Substitutions in a minibinder for the PH domain of human PH and SEC7 domain-containing protein 3

Target sequence: AVYKSGFLARKIHADMDGKKTPRGKRGWKTFYAVLKGTVLYLQKDEYKPEKALSEEDLKNAVSVHHALASKATDYEKKPNVFKLKTADWRVLLFQTQSPEEMQGWINKINCVAA

Starting binder sequence: GYYDDDDEDDDEDDRRFRKGESEEQKIRRVLRQFRHIIAGFSPRQQRLGRRLFNRGLRRARRAGRYTARALLRVLIRVINALEQ

The two are predicted to dock like this:
Amino acid sequence: AVYKSGFLARKIHADMDGKKTPRGKRGWKTFYAVLKGTVLYLQKDEYKPEKALSEEDLKNAVSVHHALASKATDYEKKPNVFKLKTADWRVLLFQTQSPEEMQGWINKINCVAA
Amino acid sequence: GYYDDDDEDDDEDDRRFRKGESEEQKIRRVLRQFRHIIAGFSPRQQRLGRRLFNRGLRRARRAGRYTARALLRVLIRVINALEQ
């Protein structure tokens, strides 16, 4: 079942080893995000219930299991940004269109991550 | 922290850092992705998922097609099976 979906801009801040993603690998890219089970899929196209997973979907997917979403209060360049720290030490930033959407994503991700 | 708020970022950066990546490096990344994704499934699903994934890996090796792309297709099949 899909817990939440919608467009998010994503920025990768730290790689799987916890080191800061080098400049030039940290740009913002827009995805249609779908939180299904414990996996956040980041798709290039809008989610469709009948759509099969693609190789690109799996390359971009991130598990929220044991992850933590929080408001990115230390990121001042853009509004409505939350961060996701994954169990494998990646740090991703996501931008939403409003503070309400941001809090909605934080709440839902943390509910599923528990 | 692990933030650096003064960076100016470029949307083309992923392609530059993945240029020249060996097939072995790509495979290792797919294997890490499997472990990352599977960890959020139930213990029963993890056992089934590992069994199916390992079977898929063996099949790819026997066919002479042990590539990152083939392994991503195996991962897709495993995830689909677990979400049944």
């Amino acid at each position: 079942a899909v817990y939440k979906s919608g467009f998010l801009a994503r920025k990768i801040h730290a790689d799987m080893d916890g080191k800061k993603t080098p400049r030039g690998k940290r740009g913002w890219k827009t995805f249609y995000a779908v939180l299904k089970g414990t996996v956040l899929y980041l798709q290039k196209d809008e989610y469709k219930p009948e759509k099969a997973l693609s190789e690109e979907d799996l390359k971009n997917a991130v598990s929220v299991h044991h992850a933590l979403a929080s408001k990115a209060t230390d990121y001042e360049k853009k509004p409505n940004v939350f961060k996701l720290k994954t169990a494998d030490w990646r740090v991703l930033l996501f931008q939403t269109q409003s503070p309400e959407e941001m809090q909605g994503w934080i709440n839902k991700i943390n509910c599923v991550a528990a | 922290g692990y933030y650096d708020d003064d960076d100016e970022d470029d949307d083309e950066d992923d392609r530059r850092f993945r240029k020249g990546e060996s097939e072995e490096q790509k495979i290792r990344r797919v294997l890490r992705q499997f472990r990352h994704i599977i960890a959020g499934f139930s213990p029963r699903q993890q056992r089934l998922g590992r069994r199916l994934f390992n079977r898929g890996l063996r099949r790819a090796r026997r066919a002479g097609r042990y590539t990152a792309r083939a392994l991503l297709r195996v991962l897709i099949r495993v995830i689909n099976a677990l979400e049944q």

Every structure and outcome here reflects how a computational model sees the interface, and none is a laboratory measurement.

Round 1. What happens when the binder's opening loop takes Y2W and Y3I together? Result: The pair comes out level in the prediction, so the starting design remains the parent sequence. W2 rests against target K20, while I3 gives up the contacts Y3 makes with target H13. The pose shifts and binder D7 gains a salt bridge to target K11, so gains and losses may cancel.

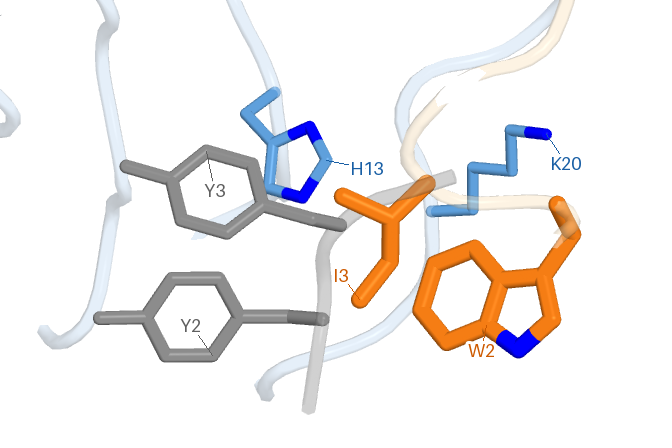
Y2W and Y3I near target H13 and K20, with the old binder laid onto the new pose, old side chains gray, new ones orange and target residues blue. The close-ups each come from a single predicted structure, whose polar contacts are dashed; the description keeps to bonds found in a majority of the models.

Round 2. How does G40Q, in the binder's first helix, fare? Result: It falls far behind in the prediction and is dropped. The backbone of G40 hydrogen bonds to target T38, whereas the glutamine variant has no reliable placement on the target. Glycine lacks a side chain, and this close approach probably leaves too little room for glutamine.

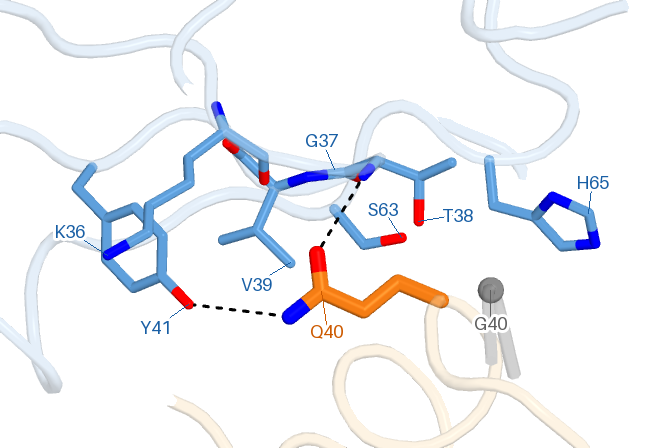
G40Q among target residues including T38, V39, S63 and H65.

Round 3. What about R16L, in the binder's long opening loop? Result: This variant comes out ahead in the prediction and becomes the parent sequence. R16 has no lasting partner, but L16 lies against target K59. Leucine plausibly suits the lysine's hydrocarbon stem without bringing another positive charge near it. The pose also shifts: binder Y3 and R15 settle against target Y75 and I12 respectively, while binder H36 loses its hydrogen bond to target R90.

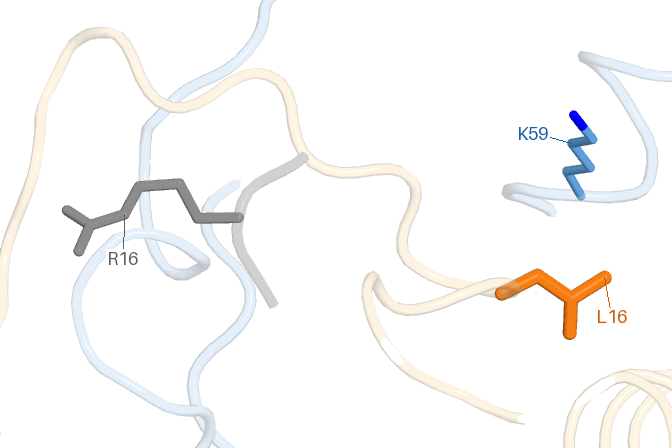
R16L beside target K59, with the old binder overlaid on the new pose.

Round 4. Does D11L, earlier in that loop, make a difference? Result: The prediction is about even, and the parent sequence stays. D11 touches target G24, while leucine finds no stable contact. The G24 contact therefore seems to contribute little.

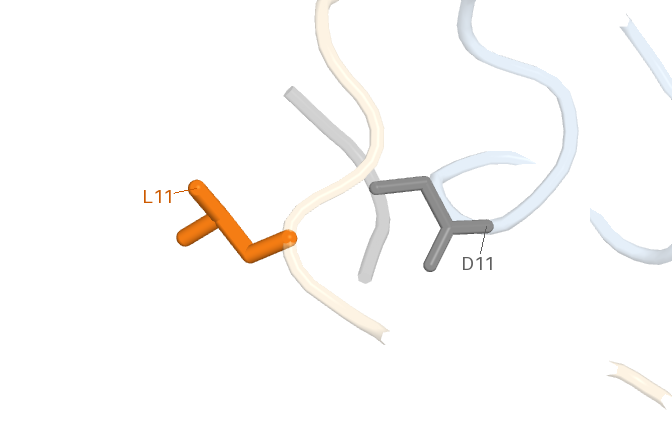
D11L with the old binder overlaid on the new pose and no target residue near enough to draw.

Round 5. Where does the loop substitution D7V leave the binder? Result: It finishes level and is not kept. D7 forms salt bridges with target K11 and K77 and hydrogen bonds to target Y75, whereas valine only grazes target G27. Binder D6 picks up a bridge to K77, suggesting that neighbouring acidic residues can cover for one another.

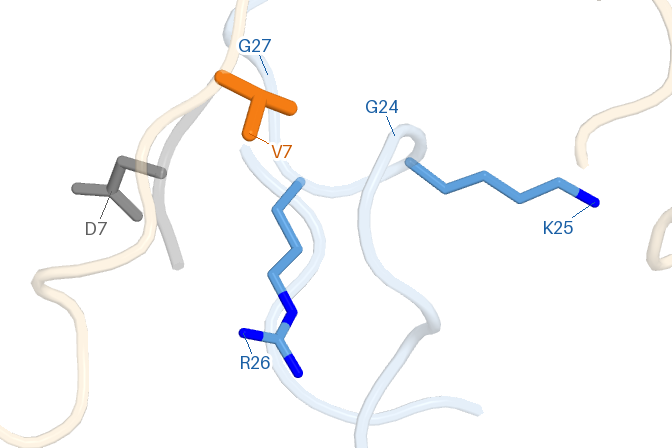
D7V near target G24, K25, R26 and G27, with the old binder superimposed on the new pose.

Round 6. What follows from H36I in the first helix? Result: The prediction puts it far behind, and histidine stays. H36 sits against target V62, S63 and D88, hydrogen bonding to D88 and the S63 backbone. With isoleucine, no dependable pose emerges. Its particular shape may fit poorly in this parent sequence, but there are no reliable new contacts to show the cause.

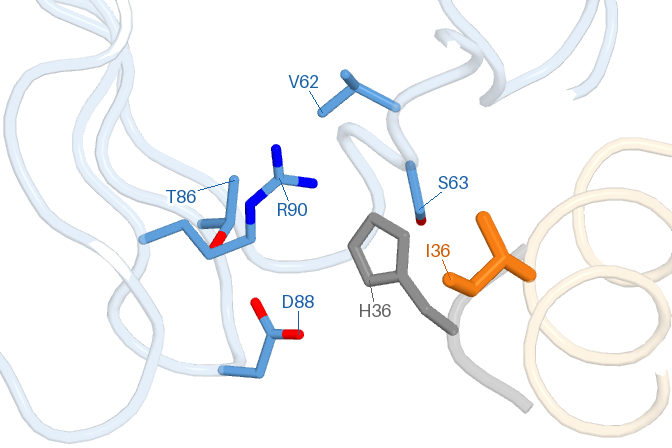
H36I amid target V62, S63, T86, D88 and R90.

Round 7. Suppose neighbouring loop acids trade places, as D7E and E8D? Result: The variant draws level, leaving the parent sequence unchanged. E7 loses the aspartate's links to target K11, Y75 and K77, and D8 loses the glutamate's faint contacts around target G27. Binder D4 gains a salt bridge to target R26, so this acidic stretch appears able to meet the basic surface in several ways.

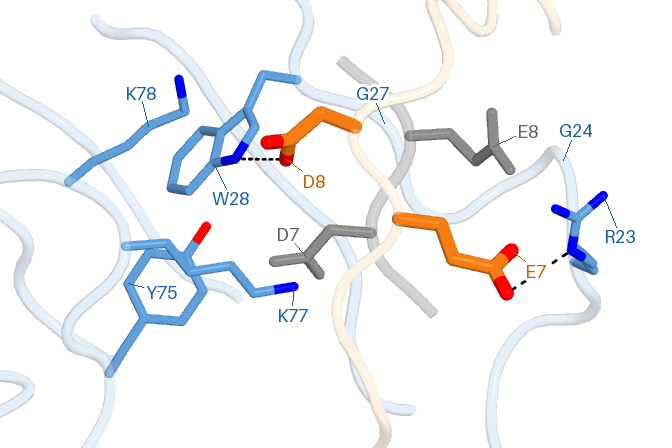
D7E and E8D with target residues including G27, W28, Y75 and K77.

Round 8. How does the first helix respond to I37F? Result: This substitution comes out far behind in the prediction and is discarded. I37 lightly touches target V39, L58, A61 and S63, and the phenylalanine variant cannot be placed with confidence. Light contact need not mean spare room: a rigid aromatic ring is probably too bulky here.

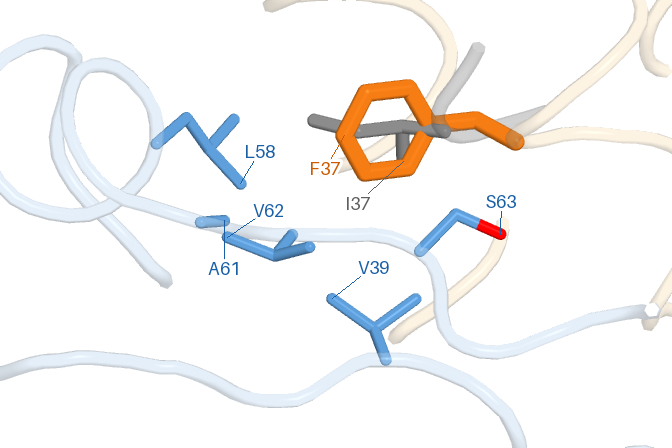
I37F facing target V39, L58, A61, V62 and S63.

Round 9. What does I76A do in the binder's third helix? Result: It moves ahead in the prediction and joins R16L in the parent sequence. I76 presses against target S54, E55 and L58, while alanine keeps only L58. Binder R73 now lies against E55, although other contacts go, including binder I79 with target L53. The smaller side chain may let the helix sit more comfortably, but the contacts alone do not establish why it is favored.

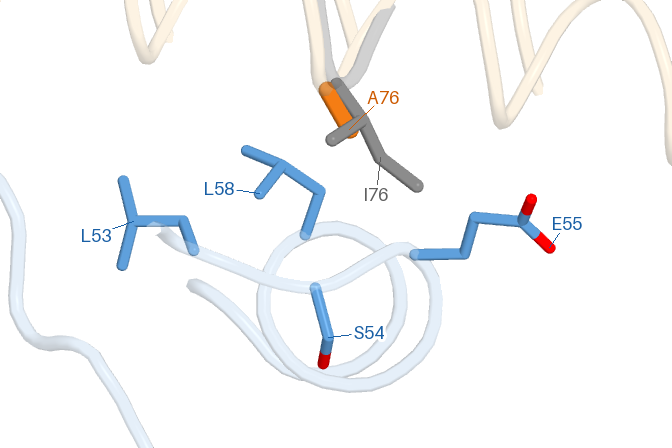
I76A opposite target L53, S54, E55 and L58.

Round 10. And R32T, back in the first helix? Result: Neither version comes out ahead, so arginine remains. Both side chains lean on target M16, which suggests that this contact needs no positive charge. Elsewhere, binder I37 gains contact with target A61, and binder E83 loses its salt bridge to target K36.

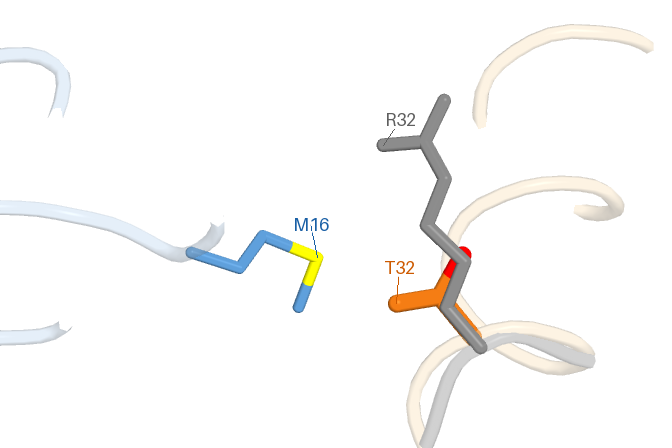
R32T next to target M16.

Round 11. What does the loop substitution E8D do alone? Result: It ties with the parent sequence and is set aside. E8 only brushes target W28, and the shorter aspartate has no regular partner. With the charge preserved, there is apparently little to lose.

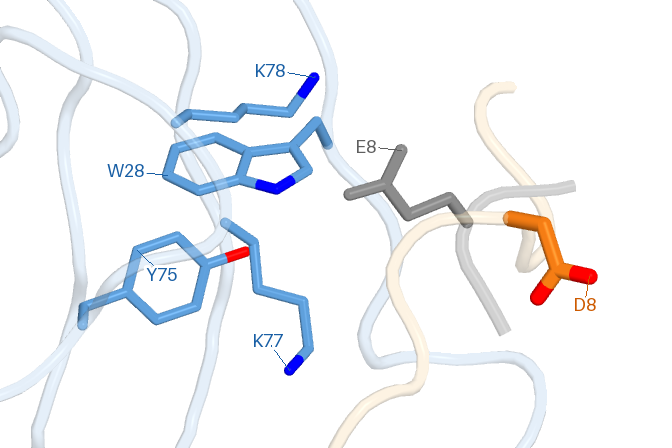
E8D with target W28, Y75, K77 and K78.

Round 12. How does D10Y, in the same loop, compare? Result: The prediction barely moves, and D10 is retained. Aspartate skims the target loop from R23 to R26, whereas tyrosine hydrogen bonds to the backbone of target I12. That bond may simply offset the removal of a negative charge near a basic patch.

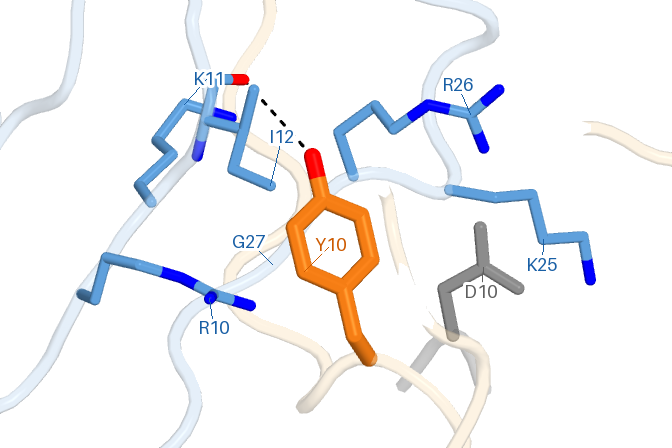
D10Y near target residues including I12, K25 and R26, with the old binder laid over the new pose.

Round 13. What if the first helix takes R32L? Result: It comes out even and is not carried forward. Leucine rests on target M16 just as arginine does, so a more hydrophobic partner seems to offer no advantage. Binder R18 gains a salt bridge to target D17 and binder I37 meets target A61, without changing the outcome.

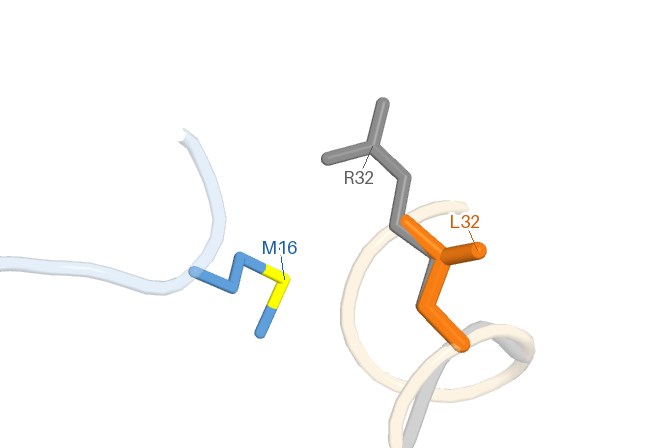
R32L alongside target M16.

Round 14. What comes of combining E12N and R15G in the opening loop? Result: The pair comes out ahead in the prediction, and both enter the parent sequence. E12 has no settled contact, and N12 only grazes target K25. R15 sits near the like charge of target K59, a likely repulsion that glycine removes. Binder D13 and D14 gain salt bridges to target R10 and K59 respectively, and binder L16 hydrogen bonds to K59, backbone to backbone. Charge relief and added flexibility may let the loop settle, though neither substitution can be credited alone.

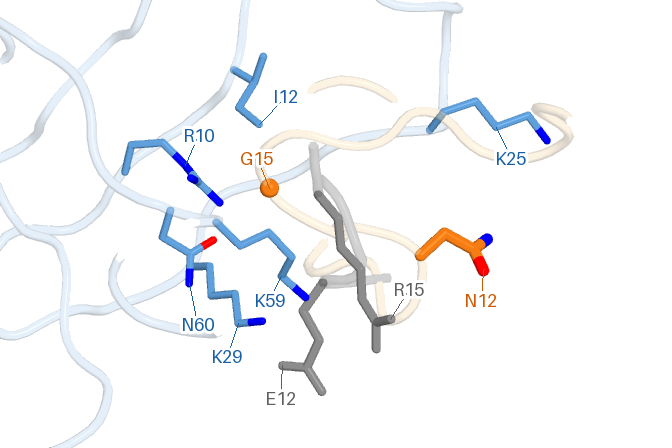
E12N and R15G with target R10, I12, K25, K29, K59 and N60.

Round 15. Does Y2F, near the binder's amino terminus, matter? Result: The two designs are about level, and tyrosine stays. Neither ring holds a lasting contact with the target, so the lost hydroxyl probably has little to do. Binder R18 comes near the like charge of target R26 at no evident cost.

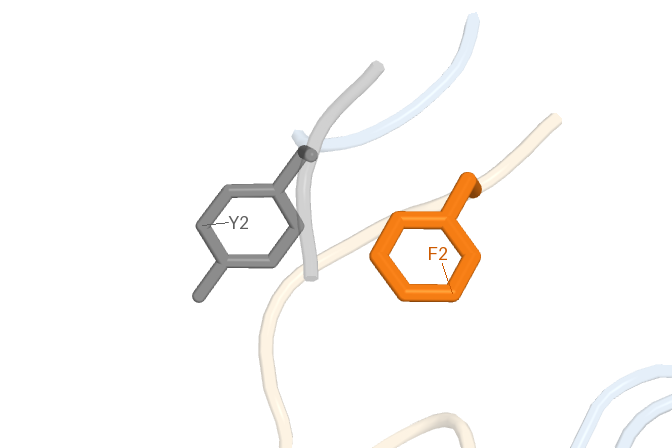
Y2F with the old binder superimposed on the new pose and no target residue close enough to show.

Round 16. How do R32I in the first helix and N80W in the third fare together? Result: They come out level in the prediction, and neither is adopted. I32 preserves the contact with target M16. N80 touches target A52 and L53 and hydrogen bonds to the L53 backbone; tryptophan loses that bond but extends the packing to target K51. Loop contacts rearrange, and binder H36 loses its hold on target V62 and its bond to the S63 backbone. These exchanges may balance.

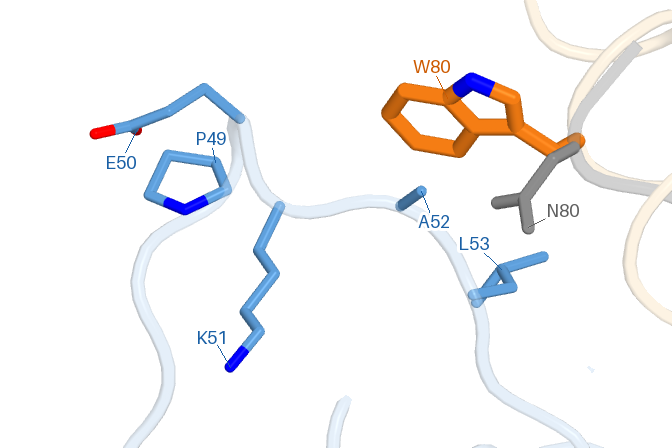
N80W beside target P49, E50, K51, A52 and L53.

Round 17. What is the effect of H36V in the first helix? Result: It runs even with the parent sequence, which is kept. Histidine contacts target V62, S63 and D88 and hydrogen bonds to the S63 backbone, while valine retains only contact with D88. Histidine's hydrogen bonding therefore seems dispensable here. The contrast with H36I could reflect valine's smaller size or the substitutions adopted since round 6, and these variants cannot separate the two.

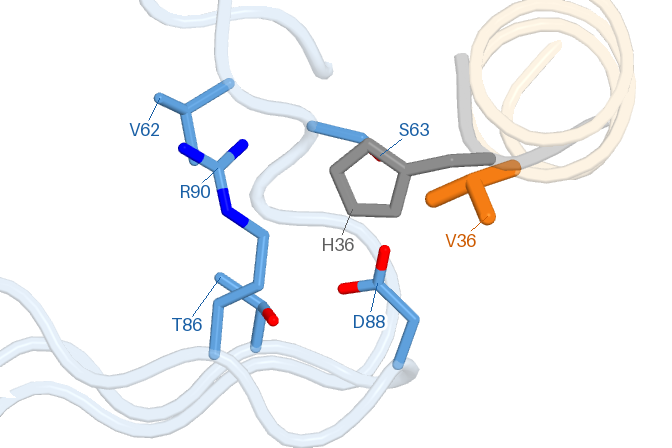
H36V amid target V62, S63, T86, D88 and R90.

The best design overall is that of round 14. It carries E12N, R15G, R16L and I76A, has a confidently modelled interface, and comes out far ahead of the start in the prediction.

Final binder sequence: GYYDDDDEDDDNDDGLFRKGESEEQKIRRVLRQFRHIIAGFSPRQQRLGRRLFNRGLRRARRAGRYTARALLRVLARVINALEQ

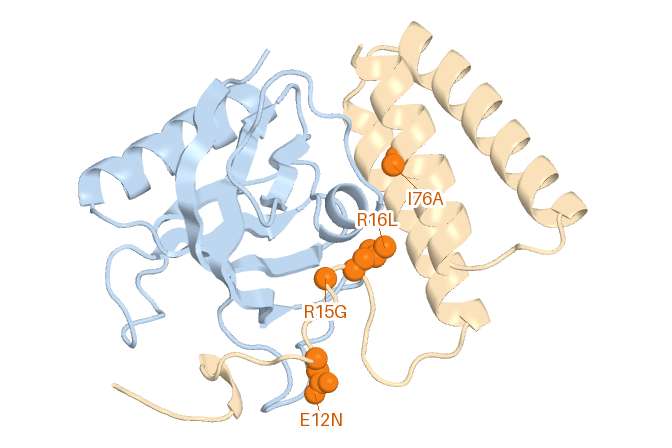
The whole final complex, with the target pale blue, the binder pale orange and the side chains that differ from the start as orange spheres.

What, then, does this target want from a binder? The predictions favor hydrophobic side chains around target L58, supplied by binder L72, L75, A76 and I79, with small alanine preferred to isoleucine at 76. Polar contacts border this patch: binder R69 and R73 pair with target E55, and binder E83 with target K36 and Y41.

Along the first helix, the predictions favor a close fit. Binder Q33 hydrogen bonds to the target backbone at L58 and A61, and the backbone of binder A39 to target H65. Keep binder G40 and I37, and keep H36, although valine is tolerated there in the final sequence. Avoid G40Q, I37F and H36I, each of which falls far behind its parent sequence. Binder position 32 is permissive, meeting target M16 with every side chain tried.

In the opening loop, the predictions favor complementing target K59, with leucine at binder position 16, an acid at 14 and, probably, no positive charge at 15. Binder D4, D7 and D13 add further salt bridges to the target's basic surface, but reshuffling acids or adding hydrophobic groups between binder positions 2 and 11 brings no predicted gain in the variants tried.